User: I have two sequences, each numbered straight through from its first residue. One is the target, a mycothiol-dependent maleylpyruvate isomerase metal-binding domain-containing protein from an unclassified Chloroflexota bacterium, possibly just one domain of it.
Target: MTALLERVAESWREFRGSVREDDLARVTSAGWRVRDLLAHVVGWEAETARRLAVFRHDGVQLEPLLPVDEFNSDSVSRYARLSATTLLDELDRTHRALVAEVGSLSDEQLRENGAWAAAIVAGNTFEHYAEHRQELPR
The other is the binder, a nanobody.
Starting nanobody: QVQLVESGGGLVQAGGSLRLSCAASGFTIIGAYMYWYRQAPGKEREWVAAIDDDGDFIEYADSVKGRFTISRDNAKNTVYLQMNSLKPEDTAVYYCYVPKQQNYWGQGTQVTVSA
Where do they meet?

Model: In the model, the nanobody covers a mixed surface. The target offers acidic Glu63, Glu127 and Glu131, basic Arg7 and Arg51, a small-residue patch around Gly114, Ala115 and Ala119, and nonpolar Val68, Trp116 and Ile120. The binder's CDR1 and CDR2 lie mostly over the small patch, and CDR3 reaches the rest. Every structure here, and every gain, loss or tie, is a computed estimate, not a laboratory measurement.

User: The first step is glutamine 102 to tryptophan, in CDR3. What happens?

Model: It ranks worse in the predictions, so the parent sequence stays. Gln102 packs against the target's Val68, and so does Trp102. Around it, Gln101 trades a hydrogen bond to the backbone of Gly123 for one to Glu131, and Asn103 loses its packing on Glu63. The bulky ring probably disturbs its neighbors without adding a new contact of its own.

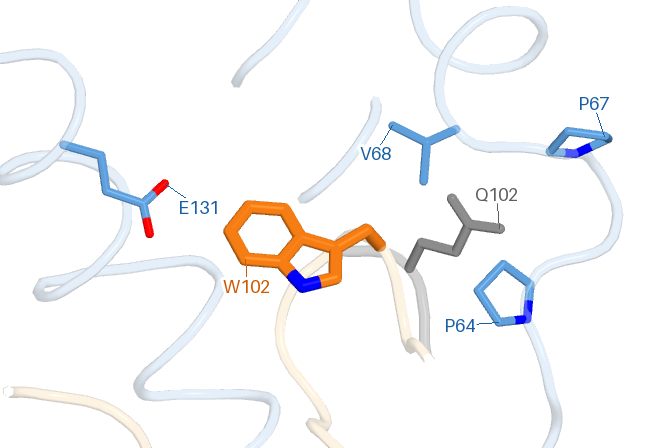
Binder Gln102 (gray) to tryptophan (orange), with target residues Pro64, Pro67, Val68 and Glu131 in blue. Dashes in these pictures mark polar contacts in a single prediction; only those that persist from model to model count as bonds in the text.

User: Next, asparagine 103 to histidine, also in CDR3?

Model: This mutation is predicted to bind worse and is dropped. Asn103 hydrogen-bonds to the target's Arg51 and Glu63 and packs on Glu63 and Pro64. His103 keeps Pro64 and adds Trp116, but both hydrogen bonds go. Tyr35 gains one to the backbone of Trp116, which apparently doesn't make up for them.

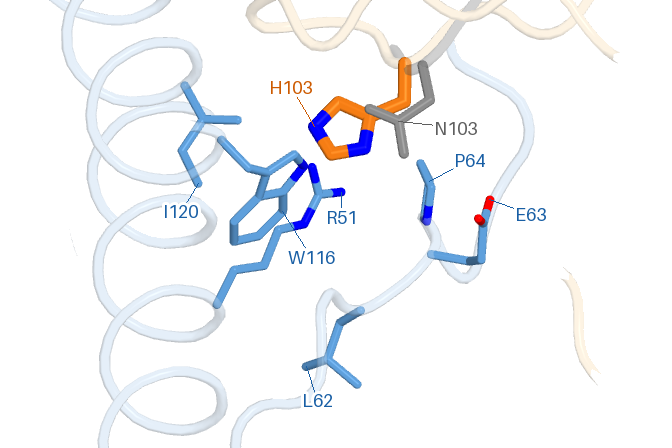
Binder Asn103 to histidine, near target residues Arg51, Glu63, Pro64 and Trp116.

User: Then a pair: tyrosine 35 to phenylalanine in CDR1, with glutamine 101 to isoleucine in CDR3.

Model: Predicted affinity is essentially unchanged, and the parent sequence stays. Tyr35 hydrogen-bonds to the backbone of Gly114 and Ala115; Phe35 cannot, though it still packs on Gly114 and Ala119 and adds Trp116. Ile101 gives up the bond to Gly123 and the contact with His128, but packs on Trp44, Glu47, Phe71 and Asn124. Asn103 also loses its contacts with Arg51 and Glu63. Nonpolar gains may be offsetting polar losses.

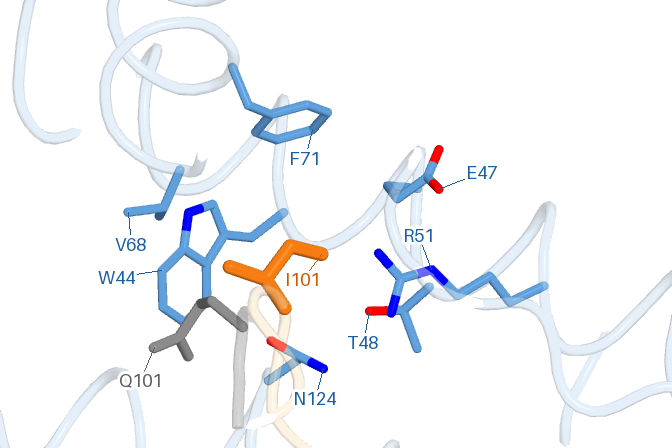
Binder Gln101 to isoleucine, near target residues Trp44, Glu47, Phe71 and Asn124.

User: What about lysine 100 to arginine with asparagine 103 to aspartate, both in CDR3?

Model: The pair ranks better in the predictions and becomes the new parent sequence. Arg100 keeps the salt bridges that Lys100 makes with the target's Glu127 and Glu131. Asp103 replaces Asn103's hydrogen bond to Arg51 with a salt bridge and still packs on Pro64, though it leaves Glu63. A negative side chain plausibly suits Arg51 better than a neutral one, but the step doesn't separate the two mutations.

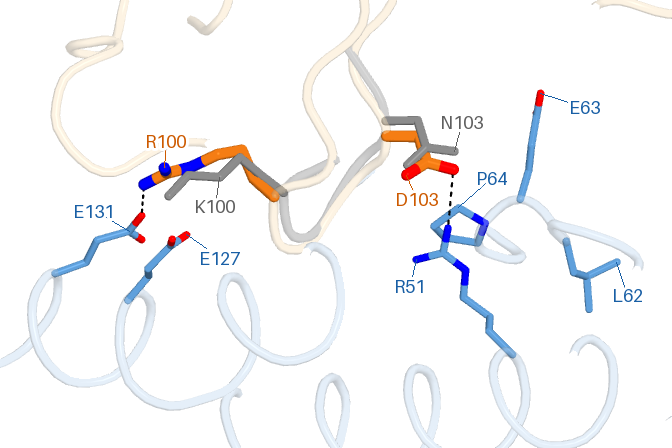
Binder Lys100 to arginine and Asn103 to aspartate, near target residues Arg51, Pro64, Glu127 and Glu131.

User: On that parent, alanine 32 to leucine, in CDR1?

Model: Predicted affinity falls sharply, so Ala32 stays. Ala32 only grazes the target's Glu127, while Leu32 presses against it, and Arg100 loses its salt bridge to that same glutamate. A larger, nonpolar side chain is likely a poor neighbor for a charged residue that Arg100 was using.

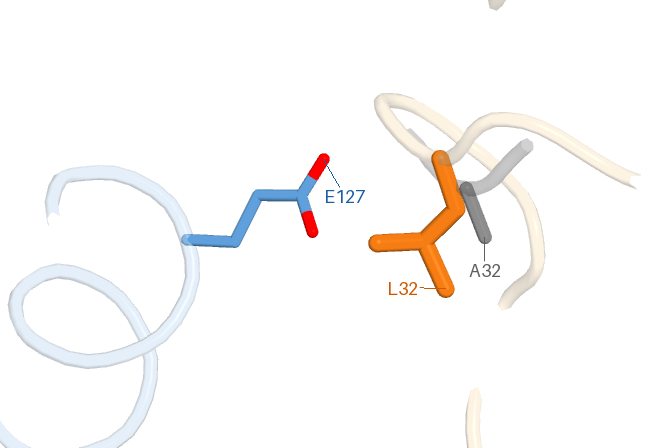
Binder Ala32 to leucine, beside target residue Glu127.

User: And alanine 32 to aspartate, together with tyrosine 104 to lysine in CDR3?

Model: This ranks far lower in the predictions and is not kept. Ala32 lies near Glu127 and Tyr104 near Val68, both with only slight contact. The model gives no trustworthy placement for the double mutant, so its new contacts can't be read. Asp32 would put a negative charge near Glu127, which may contribute, but neither mutation is tested alone here.

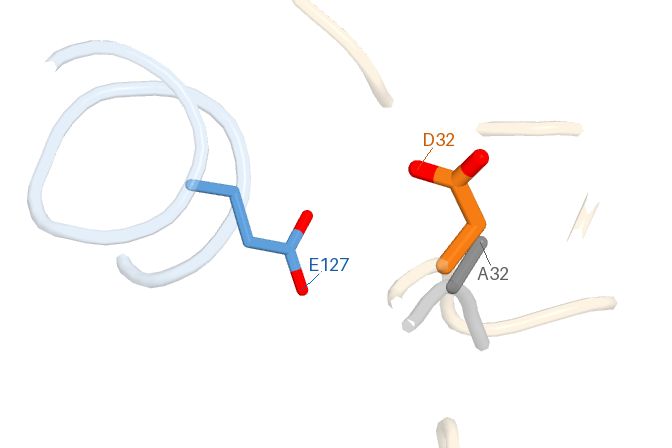
Binder Ala32 to aspartate, beside target residue Glu127.

User: Now glycine 31 to leucine and tyrosine 33 to tryptophan, both in CDR1.

Model: Together they are predicted to bind better, and both enter the parent sequence. Gly31 hardly meets the target, whereas Leu31 packs on Glu131. Tyr33 packs on Ala119 alone; Trp33 spreads over Ala115, Ala118, Ala119 and Ala122. The broad aromatic surface probably suits that alanine patch. There are costs: Arg100 loses its salt bridge with Glu127, and the binder's Asp53 now sits near that like-charged residue.

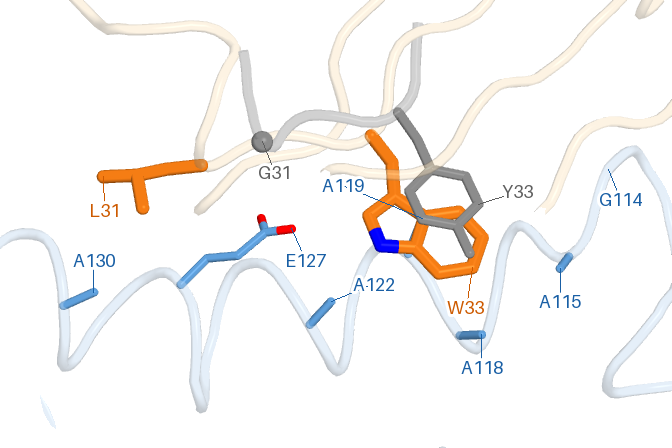
Binder Gly31 to leucine and Tyr33 to tryptophan, near target residues Ala115, Ala118, Ala119, Ala122 and Glu127.

User: Next, leucine 31 to phenylalanine in CDR1, with tyrosine 97 to leucine in CDR3?

Model: The double mutant ranks far worse in the predictions, and the parent sequence is unchanged. Phe31 packs on Glu127 and Ala130 instead of Glu131, and Arg100 recovers its salt bridge with Glu127. But Tyr97 packs on and hydrogen-bonds to Trp116, while Leu97 holds no lasting contact. Tyr37's hydrogen bond to Gln61 and Pro99's packing on Ile120 also vanish. Losing the ring and hydroxyl at 97 is a likely factor, though the pair leaves that unproven.

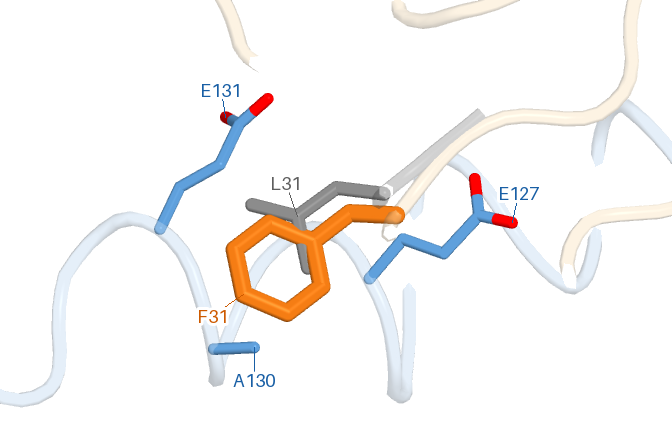
Binder Leu31 to phenylalanine, near target residues Glu127, Ala130 and Glu131.

User: Proline 99 to valine, in CDR3?

Model: Predicted affinity falls, and Pro99 is retained. Val99 still packs on Ile120 and adds Ala119, so its own contacts don't explain the drop. Elsewhere, Trp33 leaves Ala115, and hydrogen bonds from Tyr35 to Trp116's backbone and from Tyr37 to Gln61 disappear, while Gln101 gains one to Glu131. Proline's ring stiffens the chain and valine doesn't, which may be why distant contacts shift.

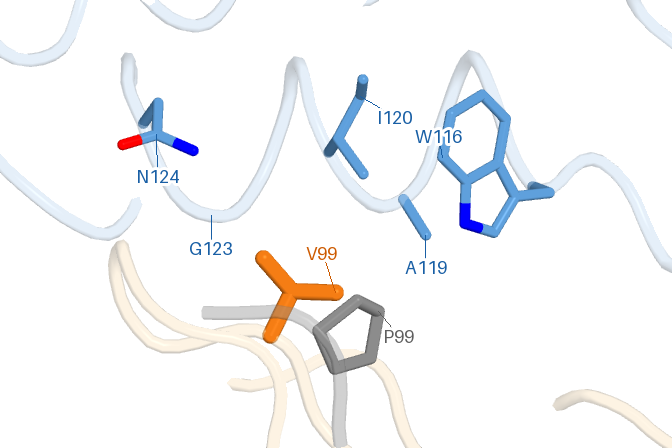
Binder Pro99 to valine, near target residues Trp116, Ala119 and Ile120.

User: Then tryptophan 33 to phenylalanine in CDR1, with aspartate 103 to histidine in CDR3.

Model: This pair ranks lower in the predictions and is set aside. Phe33 keeps Ala119 and Ala122 but loses Ala115 and Ala118. His103 packs on Glu63, Pro64 and Trp116 but gives up the salt bridge with Arg51. Arg100 regains Glu127, and Tyr35 loses its hydrogen bond to Trp116's backbone. The smaller ring and the missing negative charge both look unhelpful, but their shares are unknown.

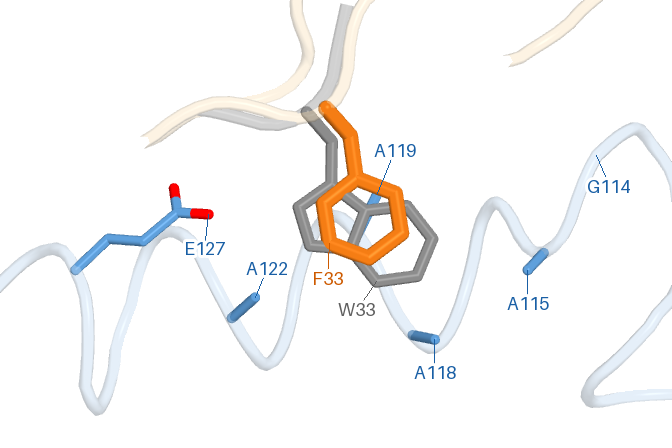
Binder Trp33 to phenylalanine, near target residues Ala115, Ala118, Ala119 and Ala122.

User: Aspartate 53 to glutamate in CDR2, with proline 99 to arginine in CDR3?

Model: It is predicted to bind far worse, so neither mutation is carried forward. In the parent sequence, Asp53 forms a salt bridge with the target's Arg7, and Pro99 packs on Ile120. The mutant has no dependable modelled placement, so there are no new contacts to compare. Arg99 would bring a charge to a nonpolar spot, a possible problem, but glutamate's extra length could matter too.

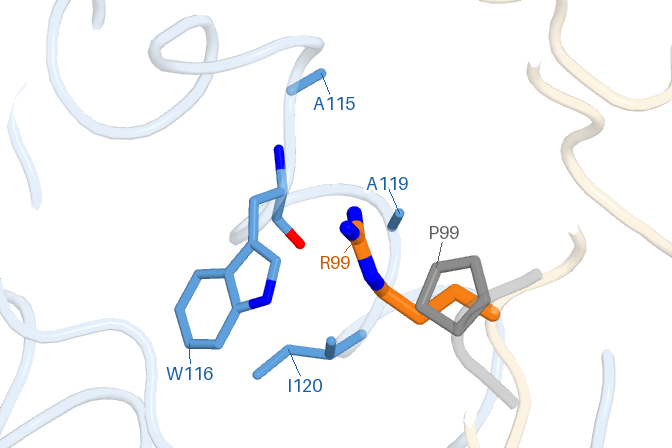
Binder Pro99 to arginine, near target residues Trp116, Ala119 and Ile120.

User: Glutamine 102 to glycine, in CDR3?

Model: This one ranks better in the predictions and joins the parent sequence. Gln102 packs on Pro64 and Val68 and hydrogen-bonds to the backbone of Leu66; Gly102 merely brushes Trp44, Pro64 and Val68. In return, Arg100's backbone hydrogen-bonds to Asn124, and Tyr104 packs on Val68. The gain belongs to this single mutation, perhaps because removing the side chain makes room for its neighbors.

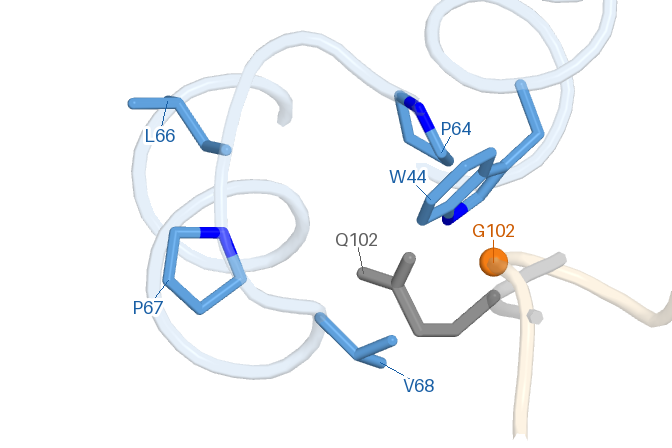
Binder Gln102 to glycine, near target residues Trp44, Pro64, Leu66 and Val68.

User: With Gly102 in place, alanine 32 to leucine and proline 99 to valine together?

Model: Predicted affinity drops steeply, and the parent sequence stands. Leu32 only skims Glu127, and Val99 keeps Ile120 but not Ala119. The wider losses are Leu31's packing on Glu131, Trp33's on Ala122 and Asp53's salt bridge with Arg7. Gln101 gains hydrogen bonds to Asn124, through its backbone, and to Glu131. The lost charge pairing with Arg7 is probably costly.

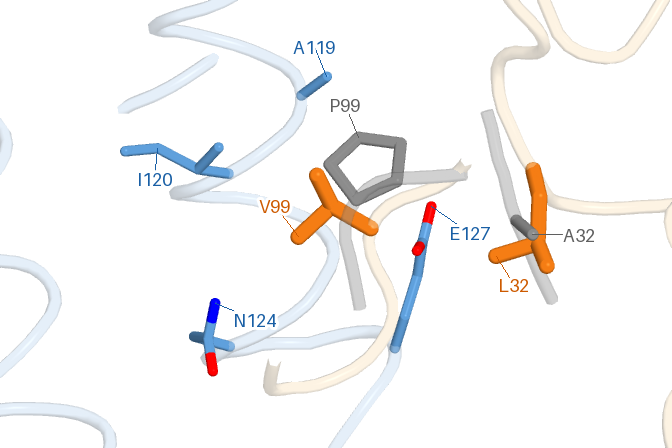
Binder Ala32 to leucine and Pro99 to valine, near target residues Ala119, Ile120, Asn124 and Glu127.

User: Tyrosine 35 to tryptophan in CDR1, with alanine 50 to serine in CDR2?

Model: The pair ranks far lower in the predictions and is rejected. Trp35 still packs on Gly114 and Ala119 but lacks Tyr35's hydrogen bonds to the backbone of Gly114 and Ala115. Ser50 swaps packing on Gly114 for a hydrogen bond to its backbone. Contacts from Leu31 to Glu131, Trp33 to Ala122 and Phe57 to Gly114 are lost. The larger ring may crowd this tight patch, though Ser50 could share the blame.

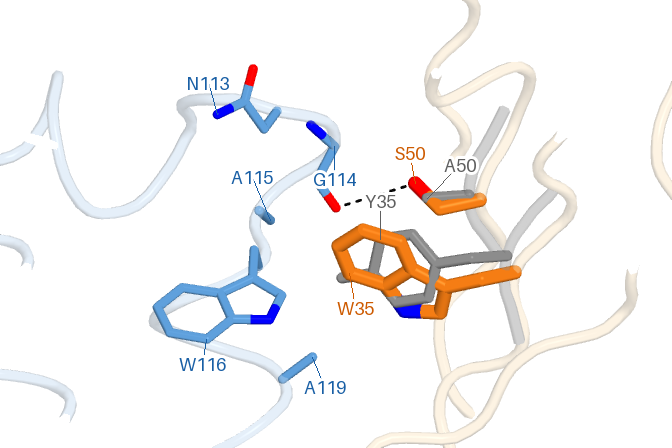
Binder Tyr35 to tryptophan and Ala50 to serine, near target residues Asn113, Gly114, Ala115 and Ala119.

User: Phenylalanine 57 to aspartate in CDR2, with tyrosine 97 to arginine in CDR3?

Model: It is predicted to bind much worse and goes no further. Phe57 packs on Gly114 and Ala115, but Asp57 finds no stable partner. Arg97 just touches Trp116 and Ile120, without Tyr97's hydrogen bond and packing. Trp33 leaves Ala115, Ala50 leaves Gly114, and Tyr37 loses Gln61. Replacing two aromatic rings with charged groups likely strips away packing.

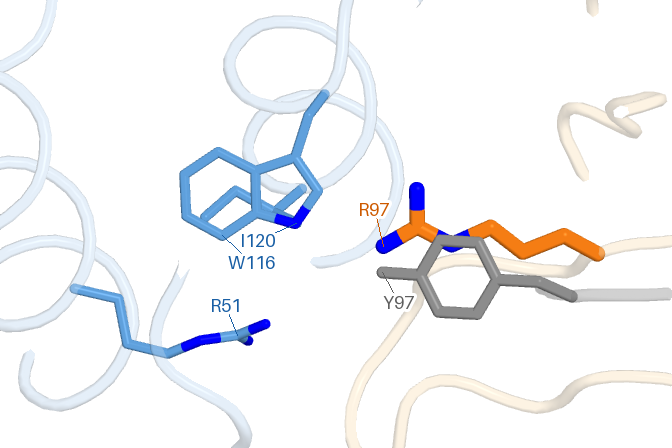
Binder Tyr97 to arginine, near target residues Trp116 and Ile120.

User: Proline 99 to valine by itself, on the parent with Gly102?

Model: It ranks worse in the predictions, and proline stays. Val99 packs on Ile120 but loses Ala119, the only contact change. That is a small difference; the loss of proline's stiffness may matter as well.

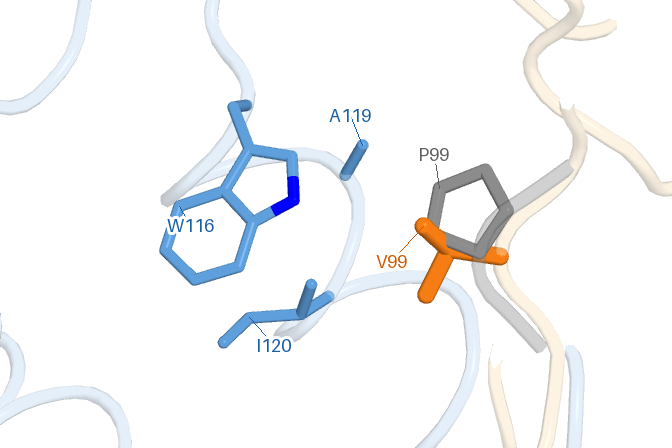
Binder Pro99 to valine in the Gly102 parent, near target residues Trp116, Ala119 and Ile120.

User: And alanine 50 to isoleucine with phenylalanine 57 to isoleucine, both in CDR2?

Model: Predicted affinity falls, so both original residues remain. Ile50 still packs on Gly114, but Ile57 loses Phe57's hold on Gly114 and Ala115. Leu31 moves from Glu131 to Glu127, and Trp33 leaves Ala115. Isoleucine is nonpolar but lacks the flat ring, which may be what position 57 needs.

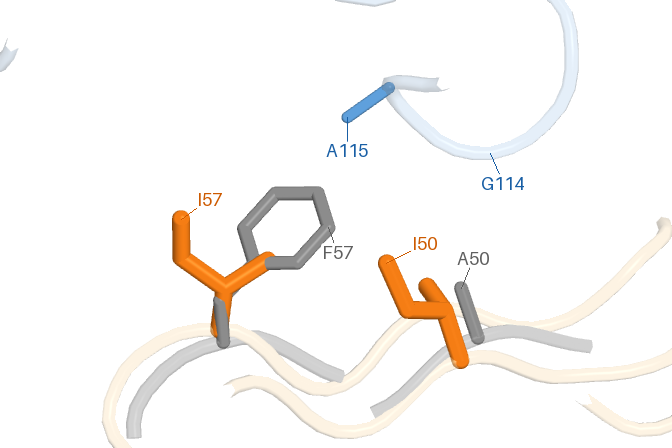
Binder Ala50 and Phe57 to isoleucine, near target residues Gly114 and Ala115.

User: Which sequence comes out on top?

Model: The parent sequence set by glutamine 102 to glycine is the overall best, and it ranks far better than the start in the predictions. It carries Leu31, Trp33, Arg100, Gly102 and Asp103.
Final nanobody: QVQLVESGGGLVQAGGSLRLSCAASGFTIILAWMYWYRQAPGKEREWVAAIDDDGDFIEYADSVKGRFTISRDNAKNTVYLQMNSLKPEDTAVYYCYVPRQGDYWGQGTQVTVSA

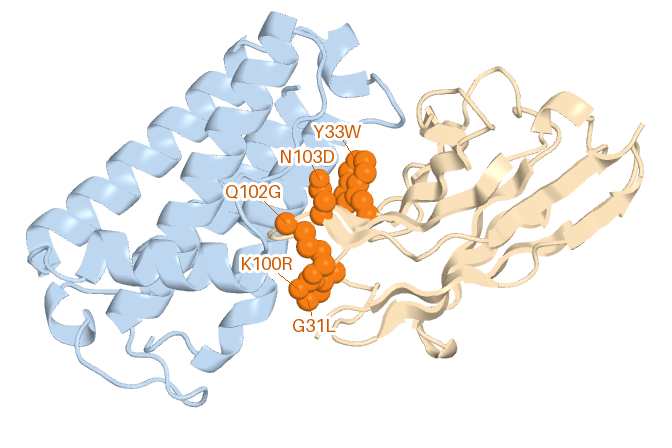
The whole final complex, target pale blue and binder pale orange, with the side chains that differ from the start as orange spheres.

User: So what does this target want from a binder?

Model: The predictions favor aromatic surface over the small patch and charges matched to their partners. At 33, tryptophan covers the alanines well, although it arrived with Leu31, and phenylalanine was tried only alongside a change at 103. Tyr35 seems to fit closely: phenylalanine was neutral in a pair, tryptophan poor in another. Phe57 and Tyr97 look worth keeping, since every replacement tried lost contact and ranked lower, always in pairs.

For charge, the modelled contacts favor Asp53 facing Arg7, Asp103 facing Arg51, and a basic residue at 100 facing Glu131 and sometimes Glu127. Arginine 100 and aspartate 103 were tested together, so their separate value is open. More contact with Glu127 is no guide by itself: the bridge from Arg100 is missing from some better-ranked designs and present in some worse ones.

The clearest single-mutation lessons concern size and shape. Keep position 32 small, because leucine alone ranked far worse. Keep proline at 99, because valine alone ranked worse on two parents. At 102, glycine is favored and tryptophan is not. Avoid bulk where the fit is close, and avoid giving up a matched charge or an aromatic ring for a side chain that finds no partner.